Editing a minibinder against a phosphohistidine phosphatase

The target is phosphohistidine phosphatase from Arcobacter sp.

Target sequence: MKKLYLLRHAKSSWEDSSLKDIDRPLNNRGKNQVKYMKEFVLKNNIKPDLILCSTSNRTKLTVNGIFDKKNCVFIDSLYHASSTEIMGIIKKVEKQIDSLMIIGHNPGLNEFAYGLINFENNIQTASLIEIDILIDDWKDFHKNDSKFVSYTNPPKKK

Starting binder sequence: QQLAAFNLSPEQRAEAQREFVEFTQEYAEKYGLEDVDEEILERFFERNRTQALLFFRSMRRGRDDDDEDIADDLREFLNYAPKQVAKQ

Folding the sequences together gives this model.
Amino acid sequence: MKKLYLLRHAKSSWEDSSLKDIDRPLNNRGKNQVKYMKEFVLKNNIKPDLILCSTSNRTKLTVNGIFDKKNCVFIDSLYHASSTEIMGIIKKVEKQIDSLMIIGHNPGLNEFAYGLINFENNIQTASLIEIDILIDDWKDFHKNDSKFVSYTNPPKKK
Amino acid sequence: QQLAAFNLSPEQRAEAQREFVEFTQEYAEKYGLEDVDEEILERFFERNRTQALLFFRSMRRGRDDDDEDIADDLREFLNYAPKQVAKQ
């Protein structure tokens, strides 16, 4: 059995209009969301074997703020990835990885979660979805064996 | 159940497309965001109908989110949609 985590990046800043989208940093709410999620993953002993993270600044700041020690790979194609692109990336993960985290963006994450576990709600910034996948090898990853476990959303007013 | 929510007749699909385009442009204007090309929105809807309808529903529902969160979701969509159309 495999475990899949989906994490949307923390809330980003639009303050500097001269920045390219990929370079936008977190805003103050986003920094507070990261602090909350750091405590949450520590308390719940969430230690993914592998983290695949978009190359945007906001996803980098999110993963680096939440996890002190991690096996993280930054992937250009996760930047504004569609559900199909996310699926293709997951299917290439090596068999020995038992827990995988994808850190990415909406609306692609929304579409992916909808297709995989019928998740109809908007995935909020810095929110974590936990999914159990009844497979032995990621190359066989498909929706029929995916089971929703939990959704964790940081408080909006912290 | 969700398939039933997205099983639209050709007439319902055309209406949903018009509503999607008008709503997206209205929201972009409301939040002071750069207008997206109407043709881009139409092409996105045609090739990504499920995703467009999910986005449209999420923006229309009485969300408990504040305006900043709604604007962020819209901005991310406006960055995403042209990239998907260009790939297709």
């Amino acid at each position: 059995m495999k475990k899949l985590y989906l994490l949307r990046h923390a809330k980003s800043s639009w303050e500097d209009s001269s920045l390219k989208d990929i370079d936008r940093p977190l805003n103050n709410r986003g920094k507070n969301q990261v602090k909350y999620m750091k405590e949450f993953v520590l308390k719940n002993n969430i230690k993914p074997d592998l983290i695949l993270c978009s190359t945007s600044n906001r996803t980098k700041l999110t993963v680096n703020g939440i996890f002190d020690k991690k096996n993280c790979v930054f992937i250009d194609s996760l930047y504004h990835a569609s559900s199909t692109e996310i699926m293709g990336i997951i299917k290439k993960v090596e068999k020995q990885i038992d827990s995988l985290m994808i850190i990415g963006h909406n609306p692609g994450l929304n579409e992916f979660a909808y297709g995989l576990i019928n998740f109809e709600n908007n995935i909020q910034t810095a929110s974590l979805i936990e999914i159990d996948i009844l497979i032995d090898d990621w190359k066989d990853f498909h929706k029929n064996d995916s089971k929703f476990v939990s959704y964790t959303n940081p408080p909006k007013k912290k | 159940q969700q398939l039933a929510a997205f099983n639209l007749s050709p007439e319902q699909r055309a209406e949903a497309q018009r509503e999607f385009v008008e709503f997206t442009q209205e929201y972009a204007e409301k939040y002071g965001l750069e207008d997206v090309d109407e043709e881009i929105l139409e092409r996105f809807f045609e090739r990504n109908r499920t995703q467009a309808l999910l986005f449209f529903r999420s923006m229309r529902r009485g969300r408990d989110d504040d305006d900043e969160d709604i604007a962020d979701d819209l901005r991310e969509f406006l960055n995403y949609a042209p990239k998907q159309v260009a790939k297709q």

Every structure and binding outcome here is a computed prediction, not a measurement.

Q: Can the D64->W + N79->R variant out-bind the running best, for now the starting binder?

A: No, it is predicted to fall short. On binder helix 5, R79 turns a hydrogen bond with target D21 into a salt bridge and leans on target W14. In the preceding loop, W64 trades a faint touch on target K156 for packing against N122. However, neighbouring binder D65 loses its bonds to target Q124 and K156, which may outweigh those gains.

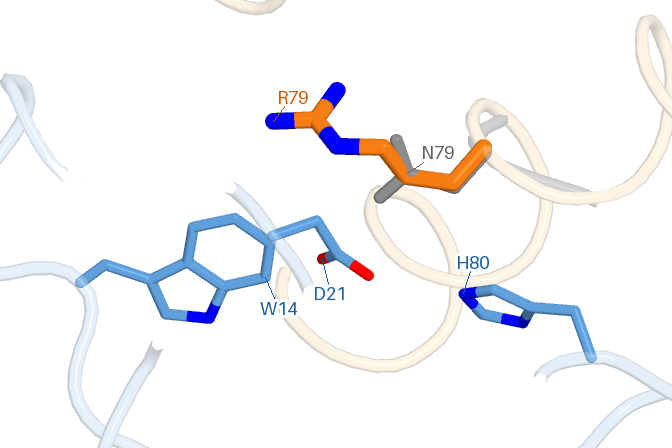
N79->R beside target W14, D21 and H80, with the old side chain gray, the new one orange and target residues blue. The close-ups each come from a single predicted structure, whose polar contacts are dashed; the text goes by what most predictions agree on, which may be fewer bonds.

Q: Should I expect E68->M + Q84->I to leave binding intact, or change it?

A: Expect a large change for the worse. On helix 5, binder E68 rests against target K11, hydrogen-bonds to N27 and pairs with R29; uncharged methionine keeps none of this. Binder I84 gains packing on target P107, but several polar links elsewhere disappear. Removing an acid from a basic patch is a plausible cause.

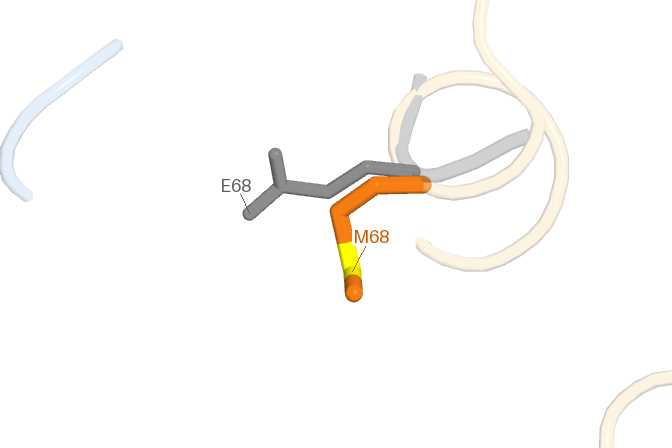
E68->M, with the old binder laid onto the new pose and no target residue near enough to draw.

Q: What verdict would you give R63->L + D65->S + D73->G for binding the target?

A: Unfavourable; predicted binding drops sharply. The binder's loop gains an L63 contact with target N121, but S65 lets go of target Q124 and K156. On helix 5, G73 gives up a salt bridge to target R8 and a hydrogen bond to N122. The lost charges probably matter, and glycine may also loosen the helix.

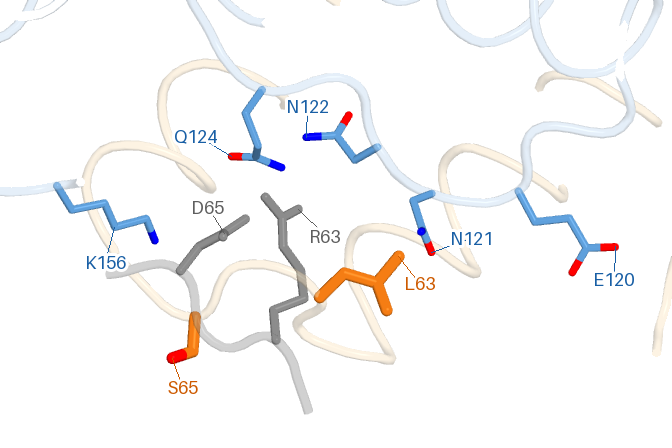
D65->S and R63->L near target E120, N121, N122, Q124 and K156.

Q: Can the D65->N + R75->M variant out-bind the running best?

A: No, its modelled binding is weaker. Binder M75 lies against target W14, as the arginine does. Binder N65, though nearly the shape of aspartate, holds neither target Q124 nor K156, suggesting that charge helps secure this loop. The salt bridge from binder R57 to target E120 also goes.

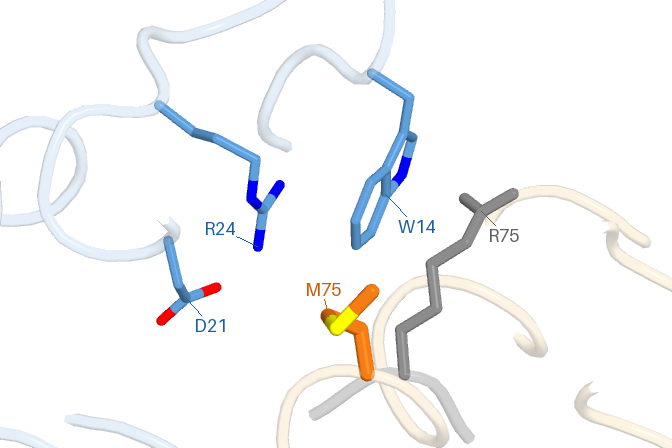
R75->M with target W14, D21 and R24.

Q: Should I expect Q2->I + F77->E to preserve binding, or change it?

A: Change it, and much for the worse, the prediction says. In the running best, Q2 on helix 1 hydrogen-bonds to target E120, and F77 on helix 5 grazes target P107. The variant cannot be placed reliably on the target, so there are no new contacts to explain the result. A charge replacing an aromatic ring might disturb the binder's own packing.

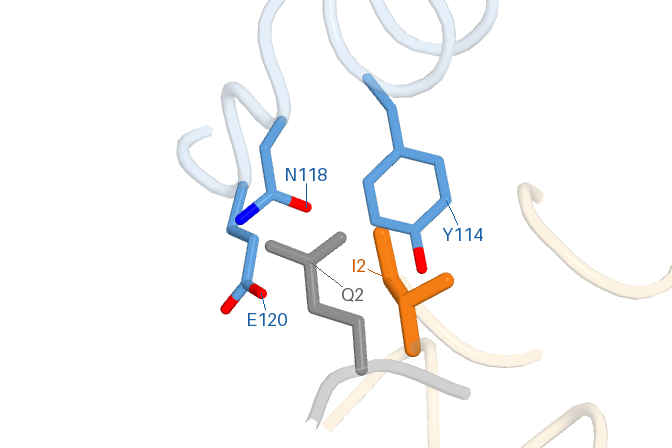
Q2->I, with the variant laid onto the earlier design's pose, near target Y114, N118 and E120.

Q: What verdict would you give L54->M + R75->F?

A: Unfavourable; computed binding goes far down. On helix 4, binder M54 keeps target Y114 and adds N110, while binder F75 spreads from target W14 to D21 and R24. Binder R57 and D65 lose their links to target E120 and Q124, but other contacts form, so the contacts do not readily explain so large a fall.

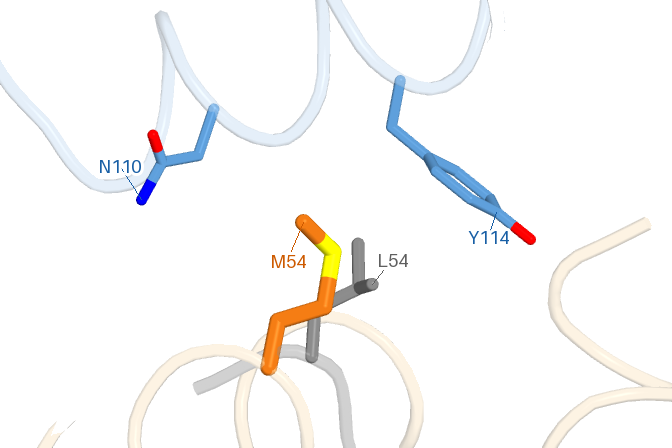
L54->M beside target N110 and Y114.

Q: Can the Q2->S + D67->P + F77->Y variant out-bind the running best?

A: No, it falls short in the prediction. The shorter binder S2 loses the hydrogen bond to target E120, while binder Y77 settles against target P107. Binder position 67 has no lasting contact either way, but proline may reshape the adjacent loop, where D65 loses target Q124 and K156.

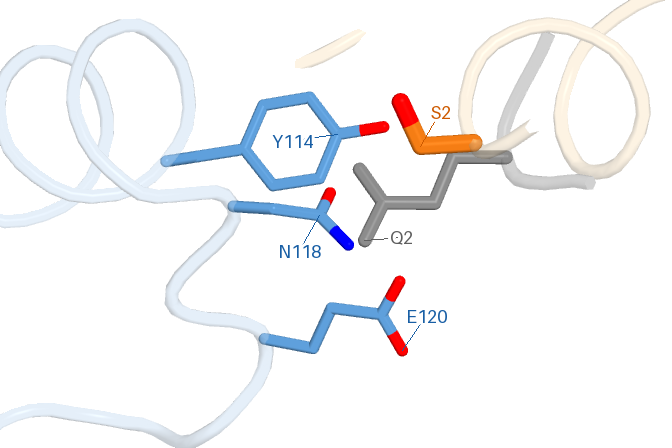
Q2->S near target Y114, N118 and E120.

Q: Should I expect E76->N + N79->I to leave binding intact, or change it?

A: Expect it to stay about intact, and the starting binder remains the running best. Binder N76 surrenders salt bridges to target R8 and R58 and a hydrogen bond to H9, resting on H80 instead. Binder I79 exchanges a hydrogen bond to target D21 for packing on D21 and H80. A gain at one position may offset a loss at the other.

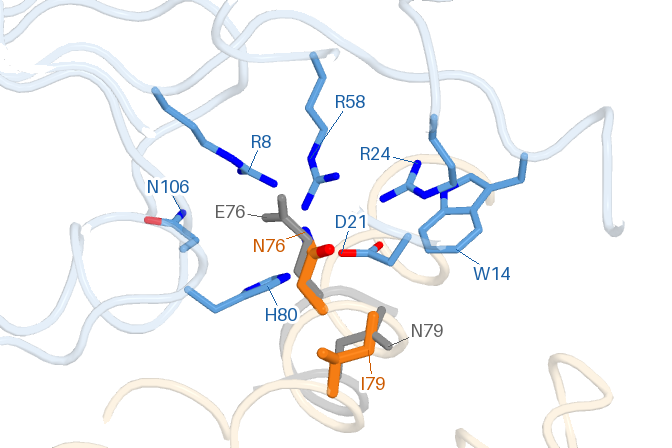
E76->N and N79->I among target R8, D21, R58, H80 and their neighbours.

Q: What verdict would you give S58->H + N79->V?

A: Favourable; predicted binding goes up, and this design becomes the running best. On helix 4, binder S58 has no stable partner, whereas the larger histidine fits against target N110, N121 and N122 and hydrogen-bonds to N110 and the E120 backbone. Binder V79 replaces its hydrogen bond with nonpolar packing against target D21 and H80. Either edit could carry the gain, which survives a few lost contacts, including the salt bridge from binder R57 to target E120.

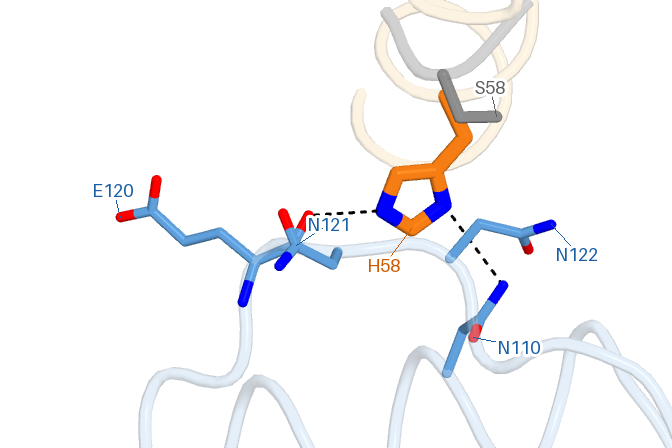
S58->H with target N110, E120, N121 and N122.

Q: Can the R49->T + Q51->A variant out-bind the running best?

A: Yes, it is predicted to, and both helix 4 edits carry forward. Binder A51 still touches target E111 but gives up hydrogen bonds to E111 and the P107 backbone. Binder position 49 has no firm contact before or after, and binder D66 loses its salt bridge to target R29. The contacts do not explain the gain; perhaps alanine steadies the helix or costs less to bury.

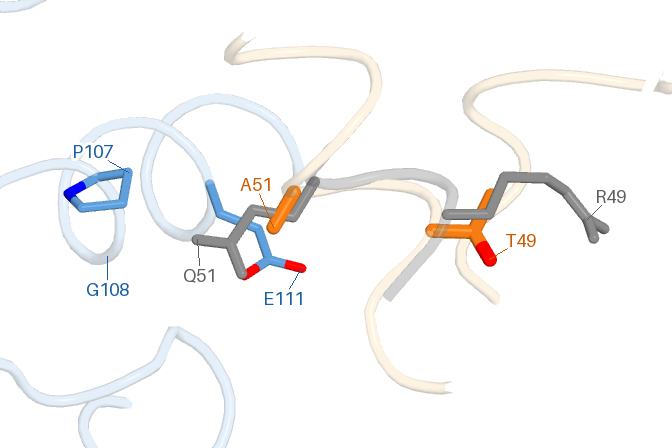
Q51->A and R49->T near target P107, G108 and E111.

Q: Should I expect V79->N + Q84->N to preserve binding, or change it?

A: Expect it to change, greatly for the worse. Back as asparagine, binder 79 keeps target D21 but loses H80. Binder N84, one carbon shorter than glutamine, no longer bonds to the backbone of target H80, and binder Y80 slips off target S82 and G108. Together the edits appear to loosen this end of helix 5.

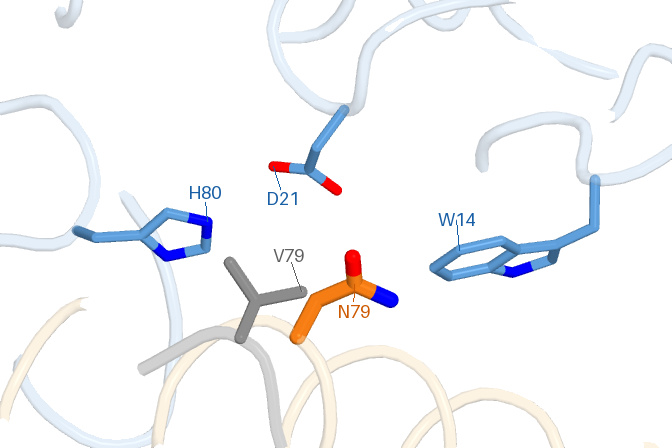
V79->N beside target W14, D21 and H80.

Q: What verdict would you give Y27->L + F56->L + K83->I?

A: Favourable; modelled binding rises, and all three edits join the running best. Binder I83 lies on target H80 as lysine does, but offers a wholly nonpolar side chain. Binder positions 27 and 56, on helices 2 and 4, make no lasting target contact and may act through the fold. Binder E76, F77 and Q84 gain contacts with target N106, P107 and E85 respectively, suggesting a better seated helix 5, though no single edit can take the credit.

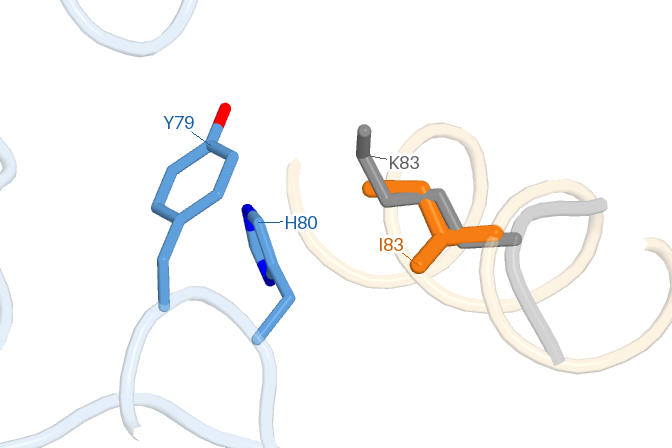
K83->I with target Y79 and H80.

Q: Can the R18->K + Q25->K + R61->K variant out-bind the running best?

A: No, the prediction is a tie, so the edits are not kept. Binder positions 18 and 25 on helix 2 do not engage the target. In the loop, K61 loses arginine's hydrogen bond to the backbone of target E120 and only brushes N121, so that bond seems dispensable.

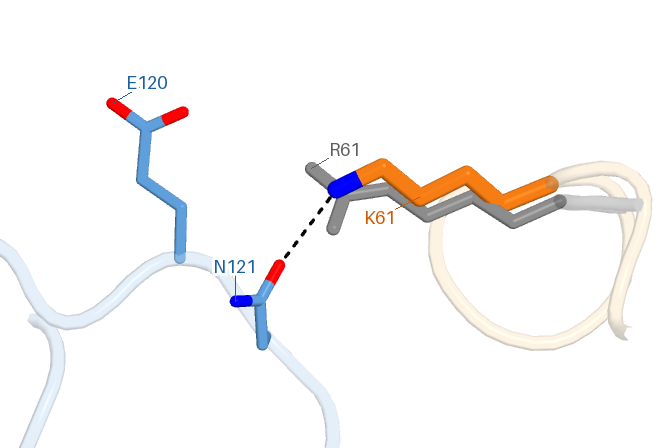
R61->K near target E120 and N121.

Q: Should I expect A14->E + N48->H + P82->Q to leave binding intact, or change it?

A: Leave it intact, by prediction, and the running best stands. None of these binder positions, on helix 2, a loop and helix 5, holds the target before or after. Binder I83 picks up target Y79 while binder K87 loses packing on target E85, apparently small shifts.

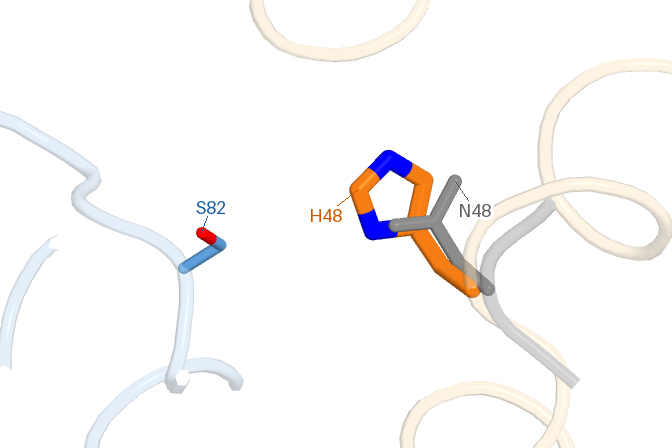
N48->H near target S82.

Q: What verdict would you give L3->A + N48->H?

A: Neutral; computed binding is flat, and neither edit is kept. On helix 1, binder A3 just skims target Y114, where leucine has no settled contact, and binder H48 again finds no partner. The interface seems to have little to gain or lose here.

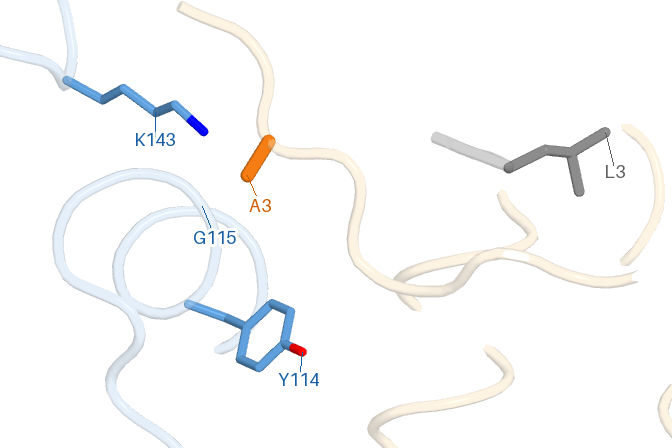
L3->A, with the old binder laid onto the new pose, near target Y114, G115 and K143.

Q: Can the L53->I + I70->A variant out-bind the running best?

A: No, it is predicted to tie, leaving the running best unchanged. Although binder positions 53 and 70 belong to helices 4 and 5, neither engages the target in either design, which probably explains the tolerance.

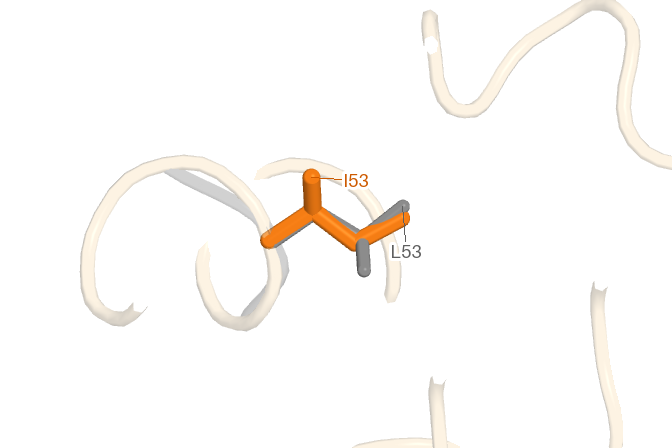
L53->I, with no target residue close enough to draw.

Q: Should I expect H58->S + D72->W to leave binding intact, or change it?

A: Change it, with a steep predicted loss. Binder S58 abandons histidine's network around target N110 and E120, keeping only a slight touch on N122. Binder W72 spreads over target H9, K11, S12, W14 and T125 and bonds to the S12 backbone, but forfeits aspartate's salt bridge to K11 and hydrogen bond to W14. Either edit may be responsible, and the broader packing does not rescue the pair.

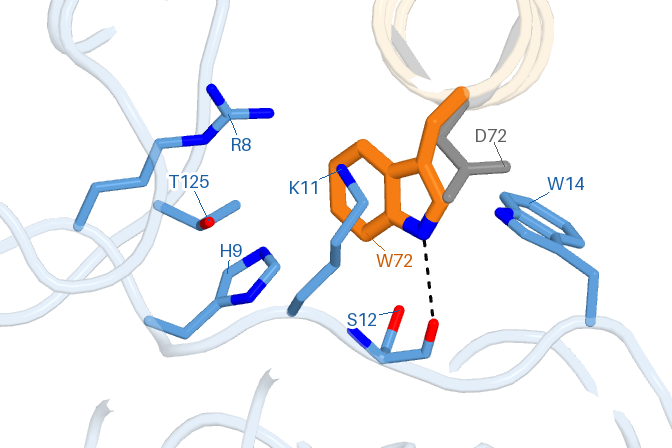
D72->W among target R8, H9, K11, S12, W14 and T125.

The best design overall carries Y27->L + R49->T + Q51->A + F56->L + S58->H + N79->V + K83->I, and is predicted to bind far better than the start, with a confidently modelled interface.

Final sequence: QQLAAFNLSPEQRAEAQREFVEFTQELAEKYGLEDVDEEILERFFERNTTAALLFLRHMRRGRDDDDEDIADDLREFLVYAPIQVAKQ

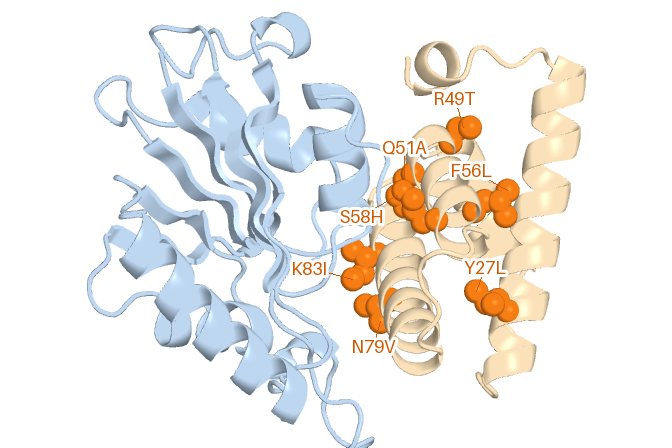
The whole final complex, with the target pale blue, the binder pale orange and side chains that differ from the start as orange spheres.

Against this target, the predictions favor an acidic face on binder helix 5, with E68, D69, D72 and D73 meeting the basic patch of target R8, K11, R29 and K156. Binder E76 joins them, although one design replaces it without net loss. Farther along, they favor branched nonpolar residues at binder 79 and 83, which gather around target H80 with the ring of binder Y80 and the hydrogen-bonding Q84. On helix 4, the favored design has histidine at 58 reaching target N110 and E120 through N122, a small alanine at 51 against target E111, and leucine at 54 against target Y114.

The predictions mostly disfavor designs that strip acids from helix 5 or the loop before it, and also disfavor paired asparagines at binder 79 and 84. Designs with bulky aromatics at binder 64, 72 or 75 fare worse despite added packing. Because every edit comes with others, these preferences are inferred from combinations rather than established position by position.